# Nanobody variants against ribosomal protein bS20

Target, small ribosomal subunit protein bS20 (Terrabacteria group): MANIKSQKKRNITNAKAHERNKAVRSEMKQRTKTALNSGDEADVQAAIKRIDTAAQKGIIHKNAAARKKSRLMKQVNAAS

Starting nanobody, 123 residues: EVQLVESGGGVVQPGGSLRLSCAASGFSVRGAWMYWYRQAAGIERELIASISFSGRTDYVDSVKGRFTISRDNSENTMYLQMNSLRAEDTGLYYCTATVFYISSGRVRFEDYWGQGTLVTVSS

Here is the predicted structure of the unmutated complex.
């Protein structure tokens, strides 16, 4: 009985983290798309911030975050 | 080493025109976000026109249809063509730029400001 209560608490915590991580990934993808479509400074900075947030939360590795930011800025630079 | 130098300000009658220039050095205006701000006496600086890295332009409503922002990559210079000037357009006009730098997996943004050029619209 004690182990069942501990398992239930752990399962609820994992599901909550999964939904948060999914929301962060979705927002990161959308911000990147918005930035490339508009080219506006605010949108580019927002996309960078979301990538950094995903790395800070451990949702993506810092190396993946660095690659995503570098690719975004190369695309921004090529459009100009 | 980065510099923005505005020129072209002056005194003009209502209904007249001026063309402001912003010469950049130490970075390329290509691939930068560039802006014009203005400041009337006793008021905070306001953003009035922008040009993105892709050449998209935007304006506040009070100058739409009268002011045109542009840039010339070969001269490394941004312009503000101001037509149909009004007394309320009087103020100090600043050129600004935001430039990005990439180093070691980080992106850094730096803001640069010119010293301003004075525009006076009076009868």
């Amino acid at each position: 009985m004690a182990n069942i209560k501990s398992q239930k608490k752990r399962n609820i915590t994992n599901a909550k983290a999964h939904e948060r991580n999914k929301a962060v990934r979705s927002e990161m993808k959308q911000r990147t798309k918005t930035a490339l479509n508009s080219g506006d400074e605010a949108d580019v900075q927002a996309a960078i911030k979301r990538i950094d947030t995903a790395a800070q939360k451990g949702i993506i590795h810092k190396n993946a975050a660095a690659r995503k930011k570098s690719r975004l800025m190369k695309q921004v630079n090529a459009a100009s | 080493e980065v510099q923005l130098v505005e020129s072209g300000g002056g005194v003009v009658q209502p209904g007249g025109s001026l063309r402001l220039s912003c010469a950049a050095s130490g970075f390329s205006v290509r691939g930068a976000w560039m802006y014009w701000y203005r400041q009337a006496a006793g008021i905070e600086r306001e953003l009035i026109a922008s040009i993105s890295f892709s050449g998209r332009t935007d304006y506040v409503d009070s100058v739409k249809g009268r002011f045109t922002i542009s840039r010339d990559n070969s001269e490394n210079t941004m312009y503000l063509q101001m037509n149909s000037l009004r007394a309320e357009d009087t103020g100090l006009y600043y050129c600004t730029a935001t430039v990005f730098y990439i180093s070691s997996g980080r992106v850094r943004f730096e803001d640069y400001w010119g010293q301003g050029t004075l525009v006076t619209v009076s009868s």

The site spanned two mostly helical stretches of the target, roughly residues 37–48 and 66–80. It combined the acidic Asp40 and Glu41 with the hydrophobic Val44, Ile48, Met73 and Val76, and all three of the binder's CDR loops reached it. Numbering runs sequentially along each chain and follows no antibody scheme. Both the structures and the binding outcomes were computed, and none was measured.

## The binder's CDRs around the acidic pair

The first variant made W33L in CDR1, where Trp33 hydrogen-bonded to the backbone of the target's Gly39 and lay against Asp40, Glu41 and Val44. Per the model, it probably lowered affinity sharply. The binder could not be placed reliably. Leucine lacks both the broad ring and the NH donor of tryptophan, and either may have mattered.

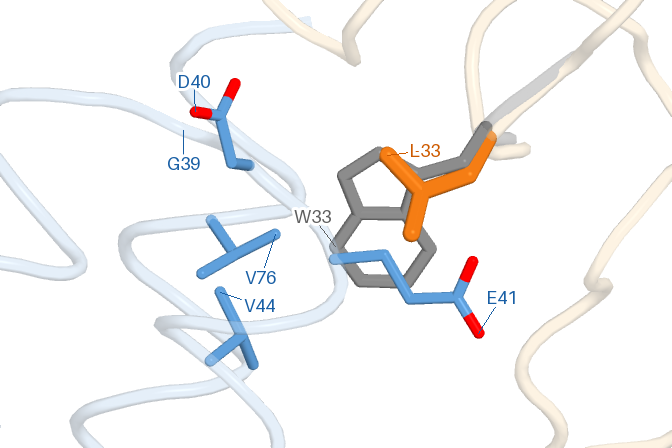
W33L laid onto the earlier pose, with the old side chain gray, the new one orange, and target Gly39, Asp40, Glu41, Val44 and Val76 blue. Only one of the repeated predictions is pictured each time, with dashes for its possible hydrogen bonds; only those that persist from model to model count as bonds in the text.

Next came R56D in CDR2 with T98Y and F109M in CDR3. Arg56 had bonded to the backbone of target Ser38, Thr98 had bonded to Glu41, and Phe109 had rested on Gln45. In this model, the trio appeared to leave the nanobody far worse at binding. No dependable complex emerged. Extra negative charge or crowding near the acidic pair could have been responsible, but the effects were inseparable.

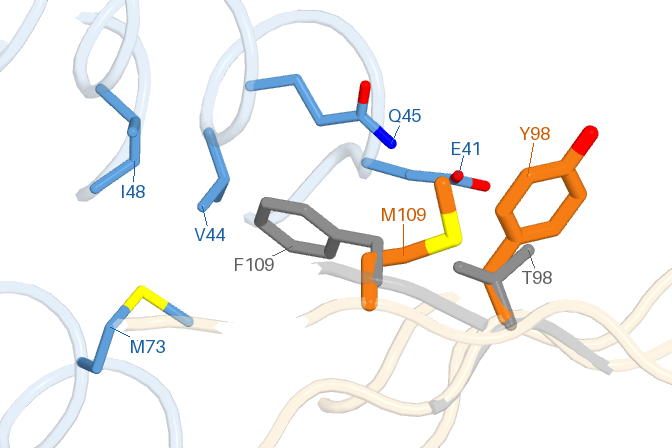
F109M and T98Y laid onto the earlier pose, near target Glu41, Val44, Gln45 and Ile48.

D58K changed a CDR2 aspartate that had no consistent contact with the target. My read of the prediction was a probable large gain in affinity. Lys58 formed a salt bridge with target Asp40, and the binder's Phe109 picked up target Ile48. Reversing the charge presumably suited this acidic neighborhood, and the variant became the best design so far.

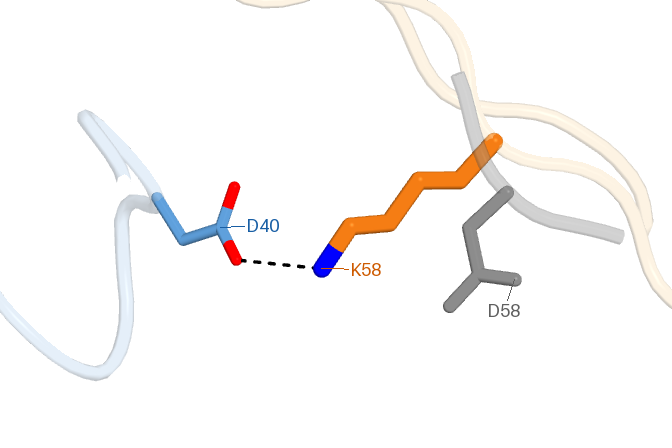
D58K beside target Asp40.

With Lys58 kept, Y35H replaced the CDR1 tyrosine that hydrogen-bonded to target Glu41. The variant was predicted to be a far worse binder than the best design so far. His35 still bonded to Glu41, and the binder's Ile102 gained target Ser70, so the contacts did not explain the loss.

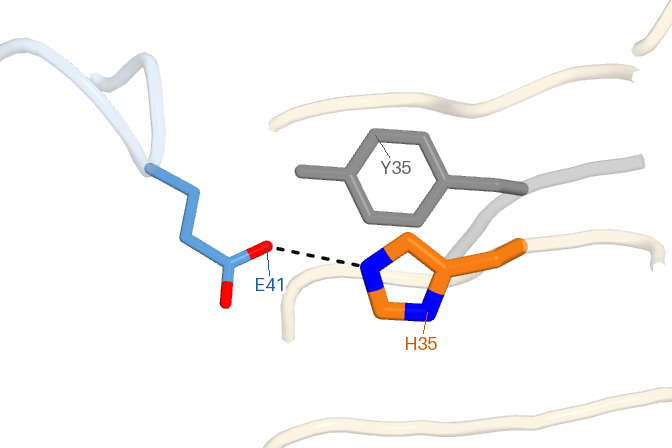
Y35H beside target Glu41.

Y35N put a shorter polar side chain in place of the same Glu41 partner. By the model's account, it probably reduced affinity greatly. Asn35 made no lasting contact, and the binder's Thr98 also lost its bond to Glu41, although Phe100 and Phe109 gained contacts with target Asn77 and Met73. Asparagine was likely too short to reach the carboxylate.

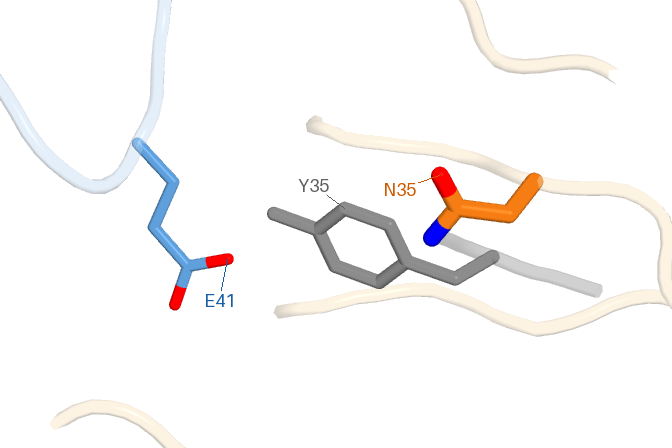
Y35N beside target Glu41.

## The Gly39 loop and the Val76 helix

W33Y exchanged the binder's indole, which bonded to target Gly39 and covered Asp40, Glu41 and Val44, for a phenol. This appeared to leave the modelled binder much worse at binding. Its placement was uncertain, which suggested that an aromatic ring with a donor was insufficient without tryptophan's shape.

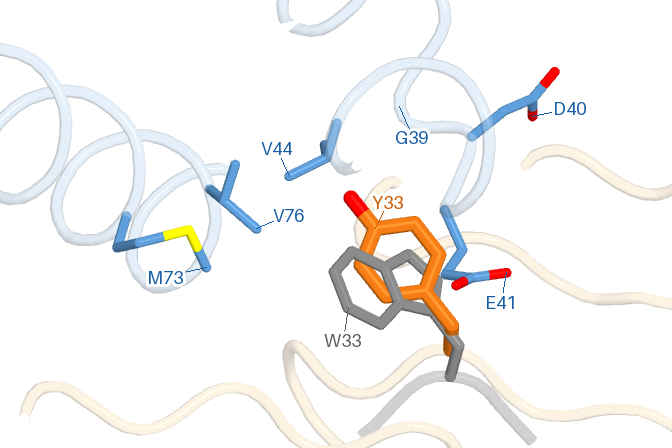
W33Y among target Gly39, Asp40, Glu41, Val44, Met73 and Val76.

Another variant combined W33F, F53I and R56N. Trp33 and Arg56 had bonded to the target backbone at Gly39 and Ser38, while Phe53 in CDR2 leaned on target Val76. I read the computed result as a probable large loss. Phe33 kept the packing but lacked the hydrogen bond, Ile53 touched Val76 and Asn77, and Asn56 preserved the Ser38 bond. The missing Gly39 bond was a plausible cause, though it was not tested alone.

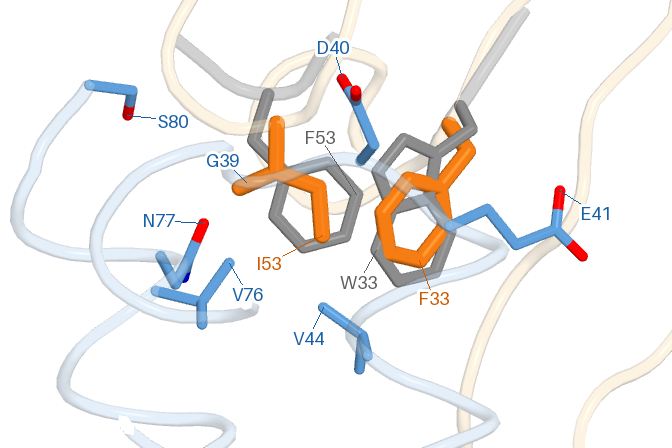
W33F and F53I near target Gly39, Glu41, Val44, Val76 and Asn77.

W33N offered a small amide where tryptophan had spanned the target from Gly39 to Val44. The result was a far worse predicted binder than the best design so far, with no trustworthy pose. As with the other replacements, the likely problem was that only the indole supplied broad packing and a well-placed donor together.

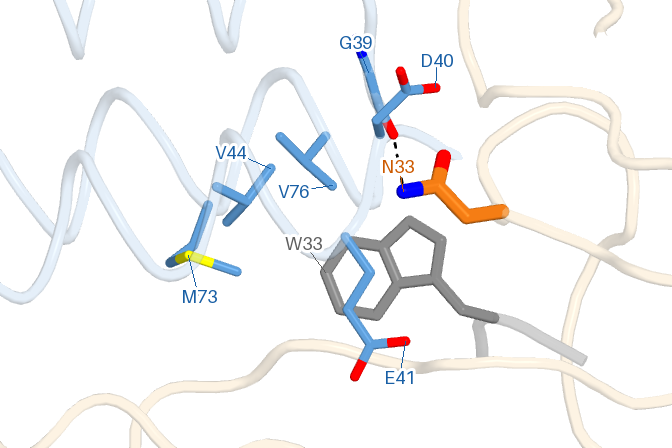
W33N among target Gly39, Asp40, Glu41, Val44, Met73 and Val76.

F53Y was tried with G105K and R106Y in CDR3. Phe53 had contacted target Val76, the Gly105 backbone had bonded to target Lys69, and Arg106 had grazed that lysine. Per the model, the set probably weakened binding severely. Tyr53 added contacts with Asn77 and Ser80, including a hydrogen bond to Asn77, but Lys105 merely brushed Ala66 and Lys69, and Tyr106 found no stable partner. Losing glycine's backbone freedom or adding a charge beside Lys69 may have hurt, though no substitution could be singled out.

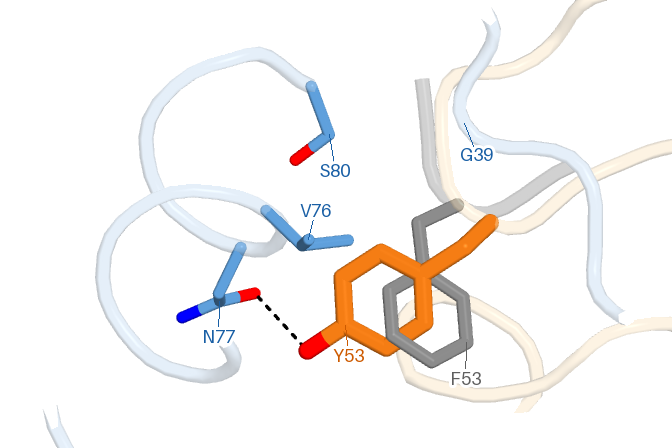
F53Y near target Gly39, Val76, Asn77 and Ser80.

F53L alone swapped the ring on target Val76 for an aliphatic side chain. In this model, it appeared to leave the nanobody better at binding. Leu53 still sat on Val76, so the contacts gave no clear reason, although a smaller side chain may have fitted more comfortably. Leu53 joined Lys58 in the best design so far.

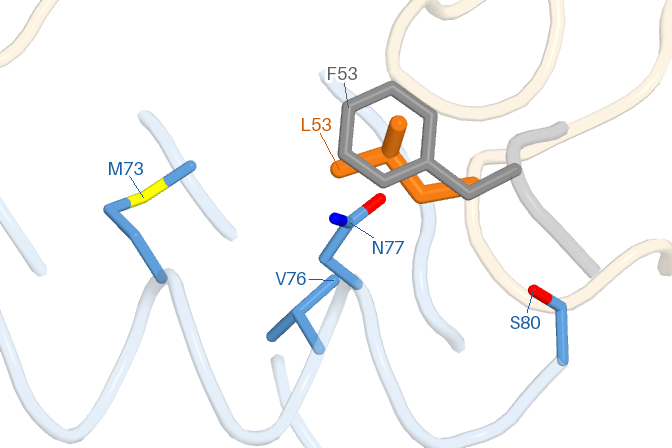
F53L near target Met73, Val76, Asn77 and Ser80.

## The Glu41 helix and the target's C-terminus

T98K altered the CDR3 threonine that nestled against target Glu41 and hydrogen-bonded to it. My reading of the model was that affinity probably fell steeply. Lys98 made a salt bridge with Glu41, but the binder lost the bonds from Arg30 to target Ser80 and from Arg56 to target Ser38, along with Phe109's contact with Val44. Accommodating the longer side chain may have shifted the whole interface.

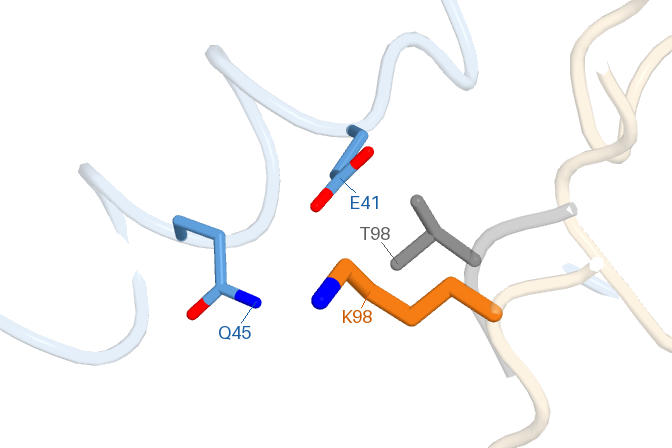
T98K near target Glu41 and Gln45.

R30K kept the charge of a CDR1 arginine that bonded to Ser80, the target's last residue. The variant was predicted to bind about as well as the best design so far. Lys30 only skimmed Asn77 and Ser80, while the binder's Leu53 gained Asn77. The Ser80 bond therefore seemed to contribute little, and Arg30 stayed.

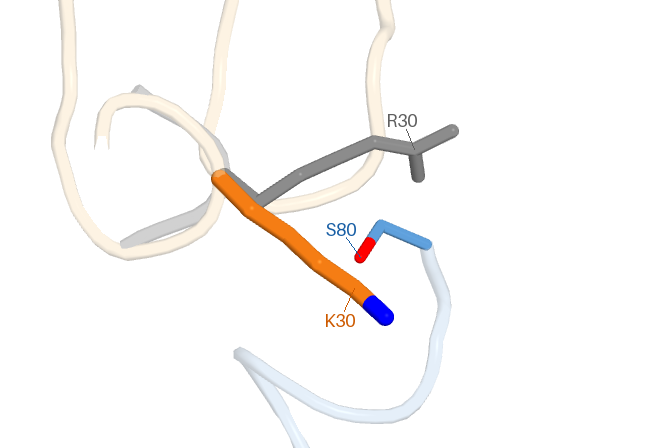
R30K beside target Ser80.

Y35S retained a hydroxyl but removed the ring that carried it to target Glu41. According to the model, this probably lowered affinity. Ser35 had no persistent contact, and the binder's Arg56 lost its bond to target Ser38. The hydroxyl presumably fell short of Glu41.

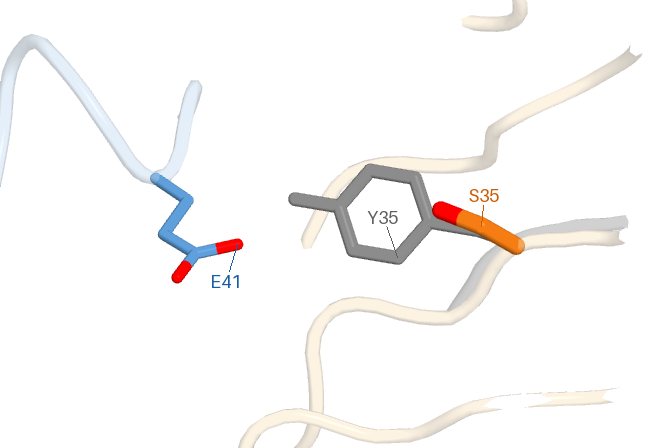
Y35S beside target Glu41.

F109N placed an amide where the CDR3 phenylalanine lay across target Val44, Gln45 and Ile48. It appeared to make the binder far poorer in the model. Asn109 scarcely reached Glu41 and Gln45. Elsewhere, the binder's Val107 lost target Met73 and its Arg30 lost the Ser80 bond, while its Trp33, Ser54 and Phe100 found new contacts. That rearrangement apparently could not make up for uncovering a hydrophobic helix face.

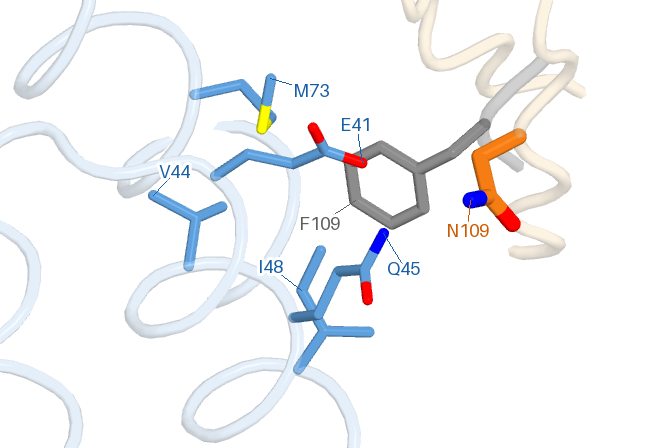
F109N near target Glu41, Val44, Gln45, Ile48 and Met73.

## Around target Asp40, Glu41 and Asn77

S52Y and L53I in CDR2 came together with F100Y in CDR3. Ser52 had lightly touched target Ser38, Gly39 and Asp40, Leu53 had contacted Val76, and Phe100 had rested on Met73 and Asn77. I took the prediction as a probable gain in affinity.

Tyr52 covered Gly39 and Asp40 and hydrogen-bonded to Asp40, Ile53 reached Val76 and Asn77, and Tyr100 kept its packing while adding a bond to Asn77. The binder's Trp33 traded Asp40 for Val76, and Lys58 lost its salt bridge. The new hydrogen bonds may have outweighed those losses, but the credit could not be divided. All three substitutions were carried forward.

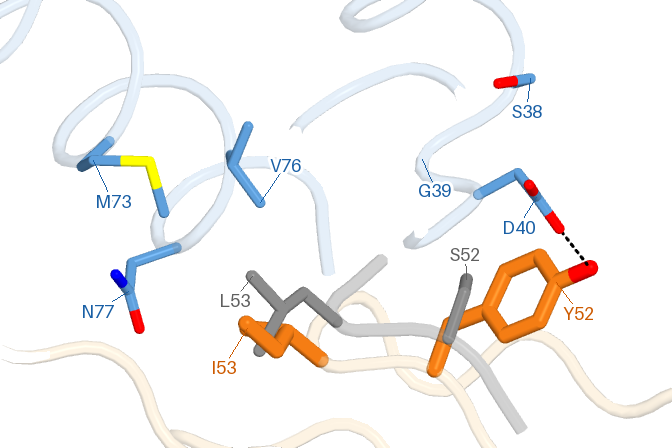
L53I and S52Y near target Ser38, Gly39, Asp40, Met73, Val76 and Asn77.

Y35K introduced a positive charge where the binder's tyrosine bonded to target Glu41. The variant was computed to be a worse binder than the best design so far. Lys35 formed a salt bridge with Glu41, and Phe109 gained target Met73, so the contacts alone did not account for the decline. Perhaps a flexible, strongly hydrated lysine could not fill the space as tyrosine did.

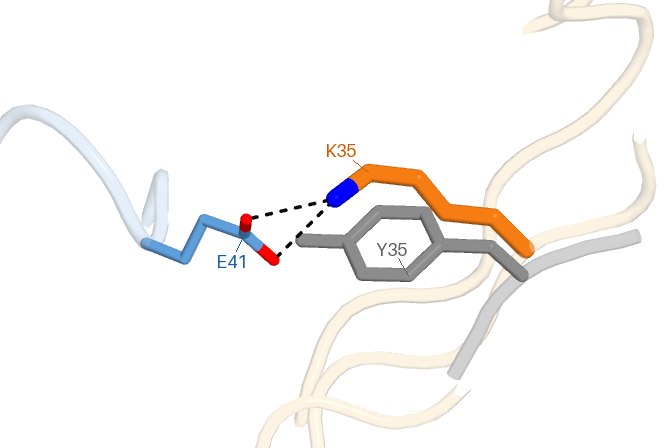
Y35K beside target Glu41.

I53M put an unbranched side chain where the binder's isoleucine met target Val76 and Asn77. Per the model, it probably left affinity about the same. Met53 kept both contacts, while the binder's Phe109 gained Met73 and its Trp33 lost Val76. The position seemed tolerant of different aliphatic shapes, and Ile53 was retained.

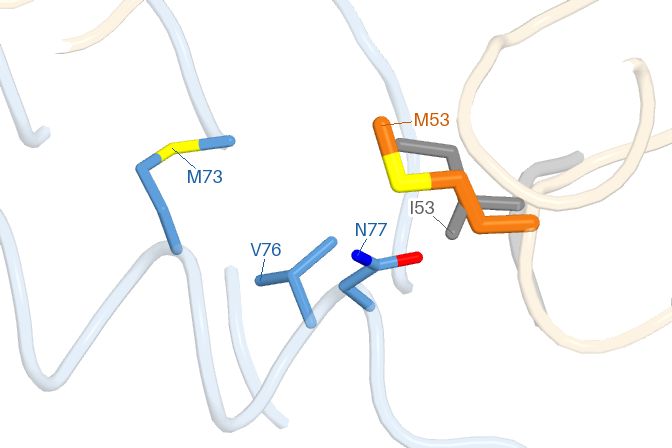
I53M near target Met73, Val76 and Asn77.

## The whole interface

The best design overall carried S52Y, F53I, D58K and F100Y relative to the start. It was predicted to bind far better than the starting nanobody, with a confidently modelled interface.

Its sequence: EVQLVESGGGVVQPGGSLRLSCAASGFSVRGAWMYWYRQAAGIERELIASIYISGRTKYVDSVKGRFTISRDNSENTMYLQMNSLRAEDTGLYYCTATVYYISSGRVRFEDYWGQGTLVTVSS

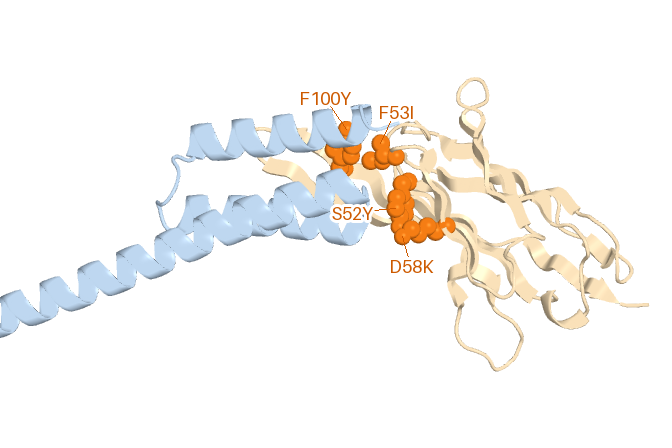
The final complex, with the target pale blue, the binder pale orange and the side chains that differ from the start as orange spheres.

Around the target's Gly39 and Glu41, the predictions favored a binder with Trp33 for packing and a backbone hydrogen bond, and with Tyr35 and Thr98 as neutral partners for the carboxylate. They also favored a large hydrophobic residue, Phe109, across target Val44 and Ile48. The binder's Ile102 and Val107 covered Met73 but were never varied, and its Arg56 and Gly105 made hydrogen bonds but were changed only in combinations.

There was more room for change in CDR2. Lysine was preferred to aspartate at binder position 58, although its salt bridge did not persist, and a medium-sized aliphatic residue suited position 53. Tyrosines at 52 and 100, bonding to target Asp40 and Asn77, were favored as a set with Ile53. Binder position 30 accepted either arginine or lysine.

The predictions argued against shrinking Trp33, replacing Tyr35 or putting a small polar residue at 109. They also argued against pairing target Glu41 with a lysine at binder position 35 or 98: in both cases a salt bridge formed and predicted binding still fell.